The target was a plasmid stabilization protein from an unclassified Sphingomonas: MILRWSQTARDDLTDILLHIAADDPAMALRFIDGLTTVGEALLDAPRGYPIVDGIRAKNIRRRSYRGYGLYYRVMGERLTILRVLHGARDVHSLLDKNPATD

The starting binder was a nanobody, numbered sequentially along its chain: QVQLVESGGGLVQAGGSLRLSCAASRRTKGPIAMAWFRQAPGKEREFVAKISLSDDSTTYGDSVKGRFTISRDKGKNTVYLQMDSLKPEDTAVYYCAAVGMSYRRHSVTVKLYWGQGTQVTVSS

The two are predicted to dock like this:
Amino acid sequence: MILRWSQTARDDLTDILLHIAADDPAMALRFIDGLTTVGEALLDAPRGYPIVDGIRAKNIRRRSYRGYGLYYRVMGERLTILRVLHGARDVHSLLDKNPATD
Amino acid sequence: QVQLVESGGGLVQAGGSLRLSCAASRRTKGPIAMAWFRQAPGKEREFVAKISLSDDSTTYGDSVKGRFTISRDKGKNTVYLQMDSLKPEDTAVYYCAAVGMSYRRHSVTVKLYWGQGTQVTVSS
């Protein structure tokens, strides 16, 4: 199985990094390392995390990490991380309009 | 490694304009995003602006929206910050930052690079 990060998910990581780096650049890098480690670990249990209900896009799953959700989909031998969003945001608006492409 | 060199800082009267430049070295693959931060004496570093080098999308800090514009030179690893309608509150050291991202097999490594900073002083 192949792990991929969509362009939008990579932009999400960049935004999170820069947001934290205003206060603490070392913490920003550690936090991003935590997010990417959790993302890589999805390969250990690709279907082990809950499917997101109440959205038009199908088969999107969510893994939580420290207030953020990694939103991903498994299709065939590909696991694609689509977004990395703070947990309070409206994922319907962000995932339904133009899902990230790989 | 990416090395960043800022230029264009200086002294300017309130209401005036300055244009900052940040050039990234060509020793490695280009960054995926570049940004400006600023730090006034005795204050925390503040996000100013970011440009994505993948799609040229931009994001601005609330205190500079409508007055500052980030842009880049396509063919060079150079970004610019056009600062208009400057206020004394904009006085700070401005730092360029670059985000590198390498993707190998299943691993993503993210790095953050900083420039030396350039002083901007806005007098009343």

All structures and effects here were computed, so a prediction, not an assay, decided each verdict.

The first variant, Pro31Met/Met34Val/Tyr103Phe/His106Ser, was predicted to be neutral for binding. In the binder's CDR3 loop, Tyr103 and His106 had hydrogen-bonded to the backbone of target Trp5 and Leu3, respectively. Both bonds disappeared, but Phe103 lay against target Trp5, Arg10 and Leu13, perhaps compensating. Positions 31 and 34 in CDR1 made no stable contact before or after. The starting design was retained.

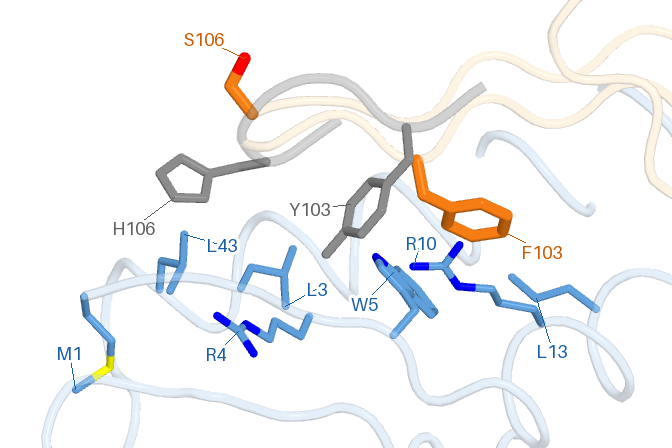
Tyr103Phe and His106Ser near target Leu3, Trp5, Arg10 and Leu13, with old side chains gray, new ones orange and target residues blue. Only one of the repeated predictions is pictured each time, with dashes for its possible hydrogen bonds; some don't hold up in repeat predictions, and the text doesn't count them.

The Ala35Arg/Val99Ile/Met101Ser/Tyr103Arg variant was evaluated, and the computed verdict was strongly detrimental. Binder Ala35 and Val99 had both touched target Leu18, while Met101 met target Arg10 and Tyr103 met target Trp5. No reliable complex emerged, so crowding by the much larger Arg35 was only one possible cause.

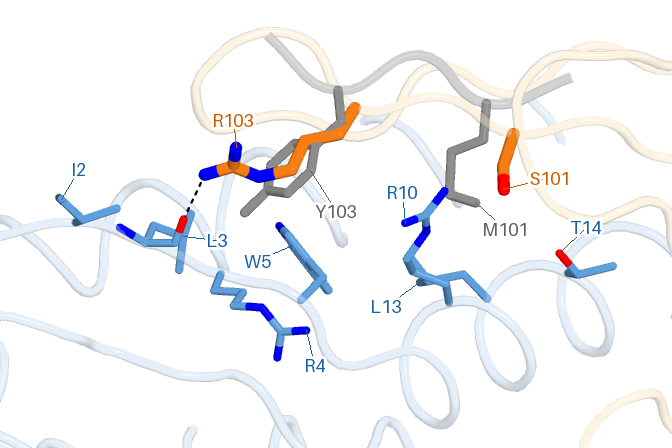
Tyr103Arg and Met101Ser with target Arg4, Trp5 and Arg10.

With Ser54His, the complex was predicted to form more readily. Ser54 in CDR2 had hydrogen-bonded to target Gln7, whereas histidine rested against that residue. Binder Asp55 also no longer sat near the like-charged target Asp11. Broader contact and less repulsion may have outweighed the loss of the bond from binder His106 to the target backbone. This became the best design so far, and His54 was carried forward.

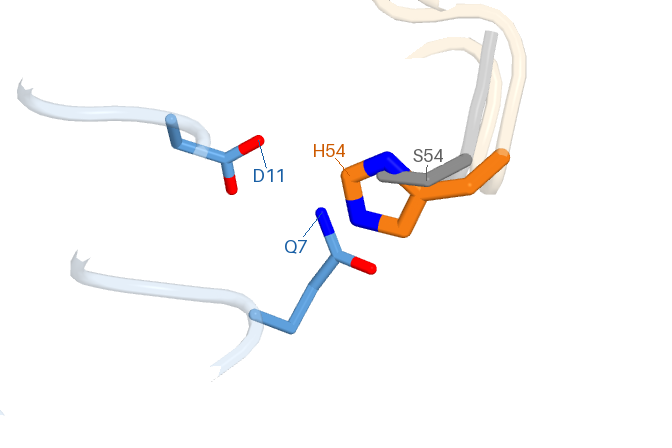
Ser54His with target Gln7 and Asp11.

Following Met101His, the binder was expected to hold the target less tightly. In the best design so far, this CDR3 methionine lay against target Arg10 and Leu13. Histidine kept the first contact and added a hydrogen bond to target Thr14, but lost the leucine, suggesting that flexible, nonpolar reach mattered more here than an extra polar bond.

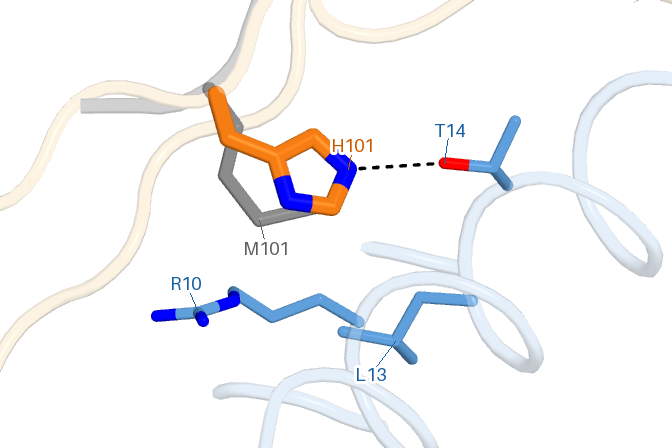
Met101His with target Arg10, Leu13 and Thr14.

When Ser107Lys was modeled, the stability of the complex was essentially unaffected. Serine in CDR3 had only grazed target Glu40, while lysine lay against it and formed a salt bridge. Such pairs often gain little because both charges must shed water, which may have applied here. The substitution was not kept.

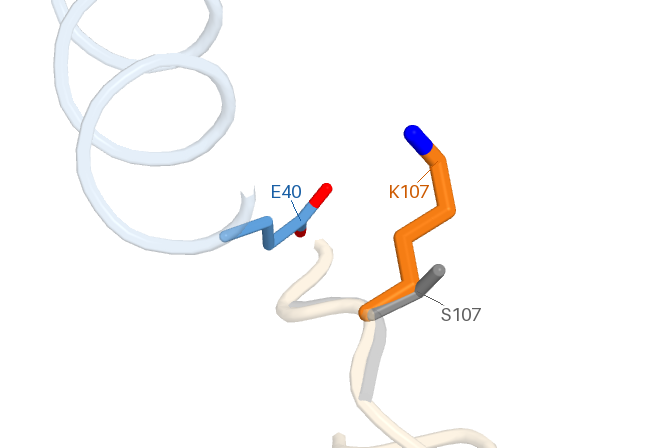
Ser107Lys with target Glu40.

The predicted effect of Lys50Thr/His106Trp/Val108Gln/Lys111Tyr was strongly unfavorable for binding. Position 50 in CDR2 still touched target Leu18 but lost its salt bridge to target Asp15. Trp106 gave up histidine's contacts with target Ile2 and Leu43, Gln108 placed a polar amide beside target Trp5, and Tyr111 lost a faint contact with target Leu29. The damage could not be assigned to any one change.

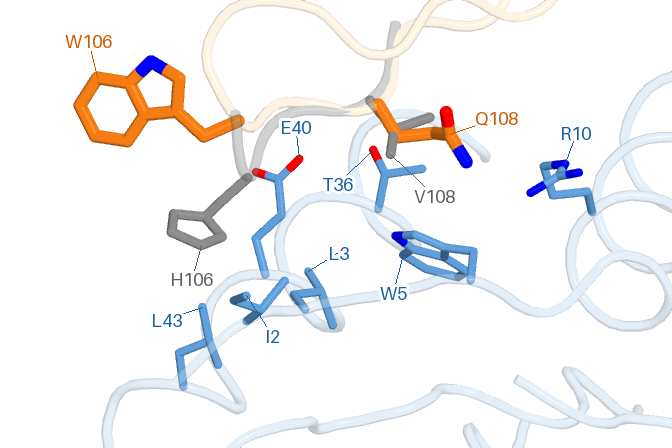
Val108Gln and His106Trp with target Ile2, Trp5, Thr36, Glu40 and Leu43.

His106Ser was assessed alone, and the computed verdict was inconsequential. Histidine had leaned on target Ile2 and Leu43, whereas serine only brushed target Leu3, Glu40 and Leu43. The ring's contacts therefore seemed dispensable, although removing them brought no gain and His106 stayed.

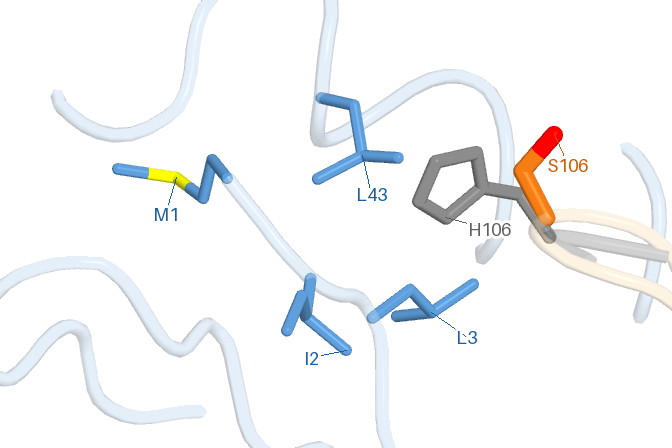
His106Ser with target Ile2, Leu3 and Leu43.

Once the binder underwent Ile32Val/Ser52Gly/Tyr103Phe/Leu112Val, its complex was predicted to form far less readily. Binder Val32 still skimmed target Thr14, and Gly52 lost a marginal contact with target Asp11. Phe103 exchanged a hydrogen bond to target Arg10 for contacts with target Trp5 and Leu13. In CDR3, Leu112 had spanned target Leu17 and Leu29, but the shorter valine reached only Leu17, a plausible contributor that this variant did not isolate.

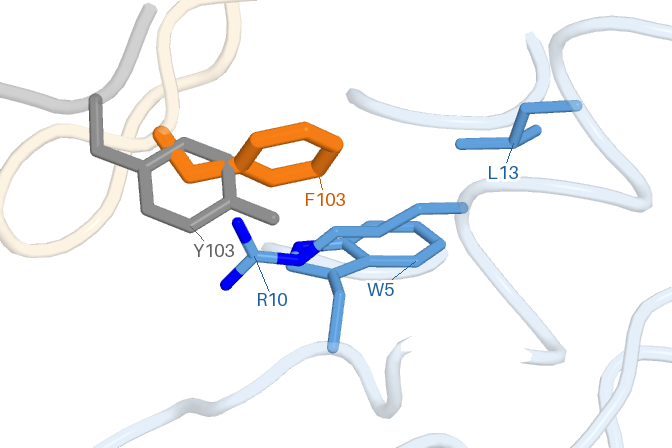
Tyr103Phe with target Trp5, Arg10 and Leu13.

Following Ala35Pro/Ser107Asn/Val110Ala/Leu112Gly, the nanobody was expected to bind much less tightly. It could not be placed on the target with confidence. Binder Val110 and Leu112 had covered target Ile32, Leu17 and Leu29, so trimming both probably removed useful hydrophobic contact. Proline at position 35 might also have disturbed the nanobody's fold.

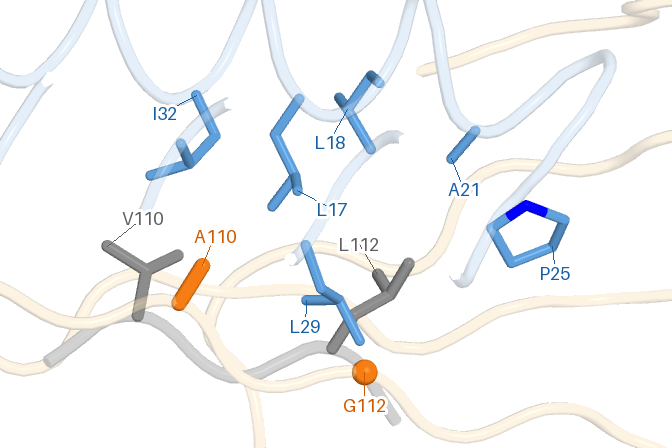
Val110Ala and Leu112Gly with target Leu17, Leu29 and Ile32.

When Val108Asp was modeled, the complex was greatly destabilized. This CDR3 valine had nestled against target Trp5 and Thr36 while its backbone hydrogen-bonded to target Glu40. Aspartate lost these interactions and paired with target Arg10 instead. The new salt bridge apparently could not repay the cost of putting a charge where a nonpolar side chain had fitted.

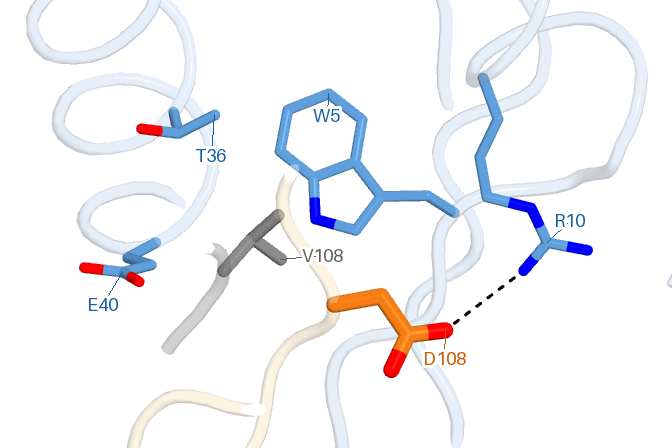
Val108Asp with target Trp5, Arg10, Thr36 and Glu40.

For Ala35Ser/Ser52Arg/Val99Ser/Leu112Gly, the computed effect on binding was highly unfavorable. Binder Ala35, Val99 and Leu112 had together covered target Leu17, Leu18 and Leu29. Serine and glycine would offer those leucines little nonpolar surface, but no dependable bound arrangement was obtained to confirm this or to reveal the role of Arg52.

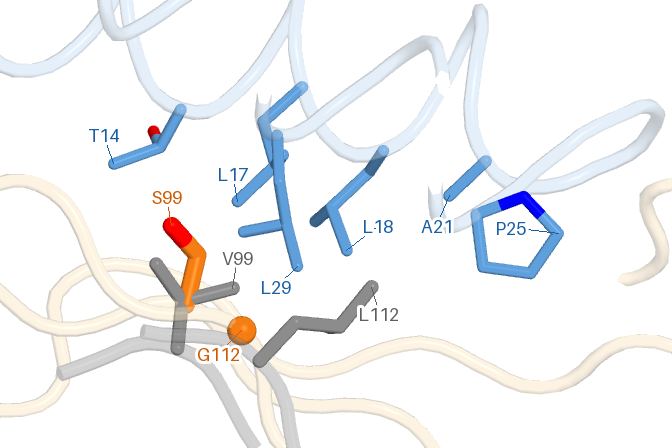
Val99Ser and Leu112Gly with target Thr14, Leu17, Leu18 and Leu29.

The Val108Pro variant was judged inconsequential for predicted binding. Proline, which lacks a backbone amide hydrogen, lost the bond to target Glu40 yet preserved the contacts with target Trp5 and Thr36. Set beside the aspartate result, this suggested that nonpolar contact counted for more than the hydrogen bond. Valine remained in place.

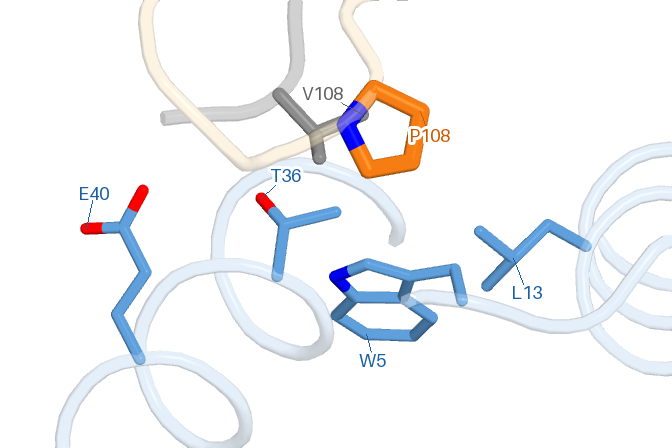
Val108Pro with target Trp5, Thr36 and Glu40.

With Ile32Leu/Ala33Gly/Ser107Thr/Leu112Arg in the binder, the complex was expected to form much less readily. The first three positions had made only glancing contacts, with target Thr14 or Glu40, while Leu112 had sat against target Leu17 and Leu29. A charged arginine would suit those leucines poorly, though the modeled complex was too uncertain to establish the cause.

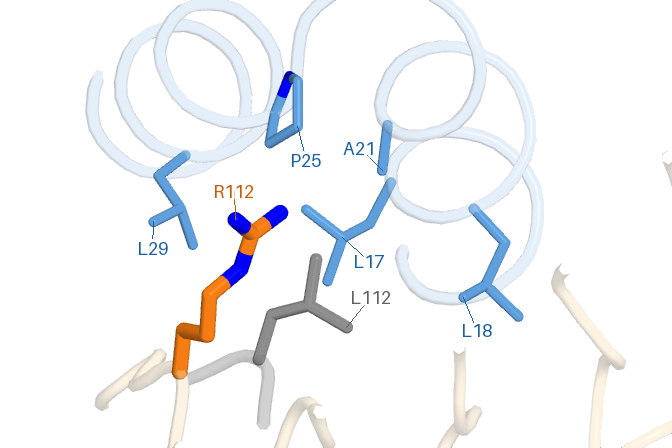
Leu112Arg with target Leu17, Pro25 and Leu29.

Following Leu112Ala, the binder was predicted to grip the target less tightly. Alanine scarcely reached target Leu17 and Leu29, and a new contact between binder framework Trp114 and target Ala21 apparently did not compensate. This single substitution supported the idea that leucine's bulk was useful at this hydrophobic patch.

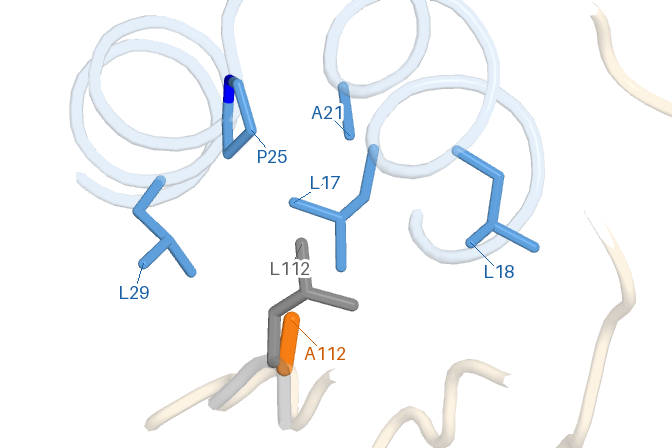
Leu112Ala with target Leu17, Ala21 and Leu29.

Modeling Ser107Tyr left the complex about as stable as before. Tyrosine lay along target Glu40, which serine had hardly touched. As with lysine, added contact here seemed to offer little by itself, and the best design so far still carried only Ser54His.

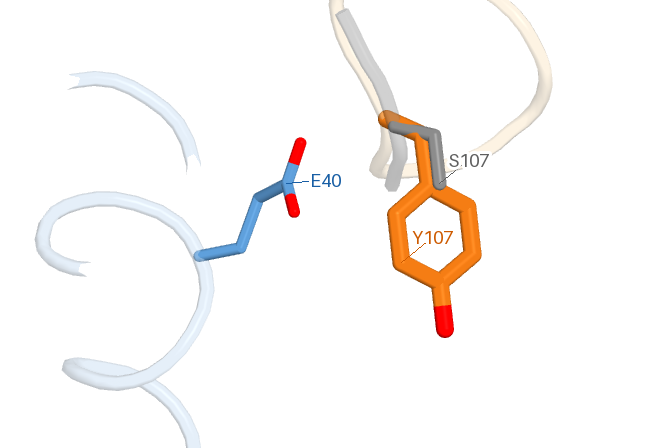
Ser107Tyr with target Glu40.

The predicted effect of Met101Lys/Tyr103Phe/Ser107Asp/Leu112Ile was very unfavorable for binding. Binder positions 101 and 103 lost stable contact with the target, Ile112 merely grazed target Ala21 and Leu29, and Val108 lost its backbone bond to target Glu40. Repulsion may have contributed, since lysine replaced a neighbor of target Arg10 and aspartate replaced a neighbor of target Glu40.

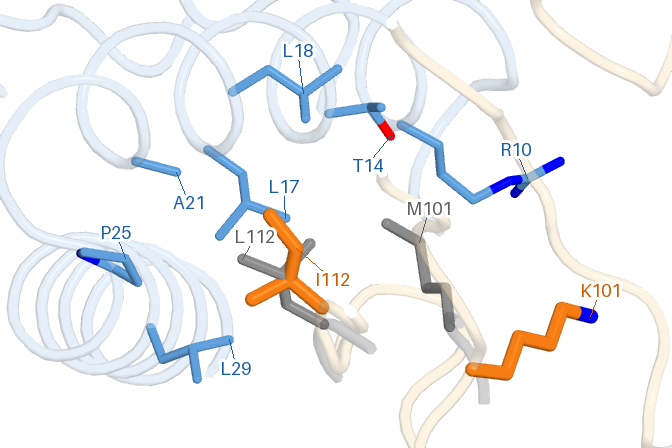
Leu112Ile and Met101Lys with target Arg10, Leu17, Ala21 and Leu29.

The Ser52Phe/Tyr103Phe/Ser107Lys/Val108Ile variant was evaluated, and the computed verdict was beneficial. Where Ser52 in CDR2 had just reached target Asp11, phenylalanine spread across Asp11, Thr14 and Asp15 on the target helix. Phe103 stayed against target Arg10 without tyrosine's hydrogen bond, Lys107 formed a salt bridge to target Glu40, and Ile108 preserved valine's interactions. Binder His54 also gained a hydrogen bond to target Asp11, and binder Ile32 met target Arg10. The wider coverage by Phe52 was a plausible explanation, especially as Ser107Lys alone had been neutral, but no single substitution could be credited. All four were kept.

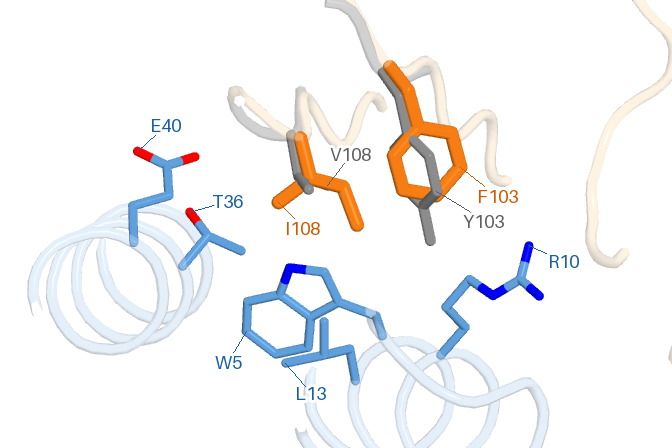
Val108Ile and Tyr103Phe with target Trp5, Arg10, Thr36 and Glu40.

The best design overall, predicted to bind better than the start and with a confidently modeled interface, carried Ser52Phe/Ser54His/Tyr103Phe/Ser107Lys/Val108Ile: QVQLVESGGGLVQAGGSLRLSCAASRRTKGPIAMAWFRQAPGKEREFVAKIFLHDDSTTYGDSVKGRFTISRDKGKNTVYLQMDSLKPEDTAVYYCAAVGMSFRRHKITVKLYWGQGTQVTVSS

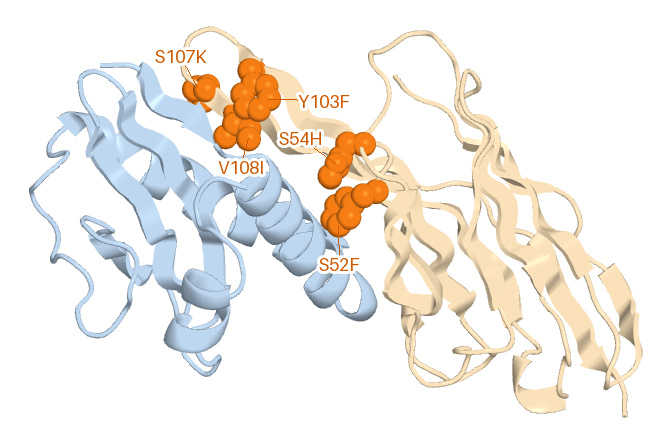
The whole final complex, with the target pale blue, the binder pale orange and side chains that differ from the start as orange spheres.

Taken together, the predictions favored a binder that covered the target's hydrophobic surface with nonpolar side chains. The clearest preferences were for leucine at 112 against target Leu17 and Leu29, methionine at 101 against target Arg10 and Leu13, and valine, isoleucine or proline at 108 against target Trp5 and Thr36. Binder Ala35, Val99 and Val110 extended this coverage to target Leu18 and Ile32, and Lys50 paired with target Asp15, although these positions were changed only in groups.

Along the target helix from Gln7 to Asp15, the predictions favored rings in CDR2: histidine at 54 and, as part of a combination, phenylalanine at 52. Binder positions 106 and 107 tolerated the single substitutions tried. The changes to avoid were shrinking Leu112, placing charged or polar groups at the nonpolar anchors, and giving up hydrophobic contact in exchange for a new salt bridge or hydrogen bond.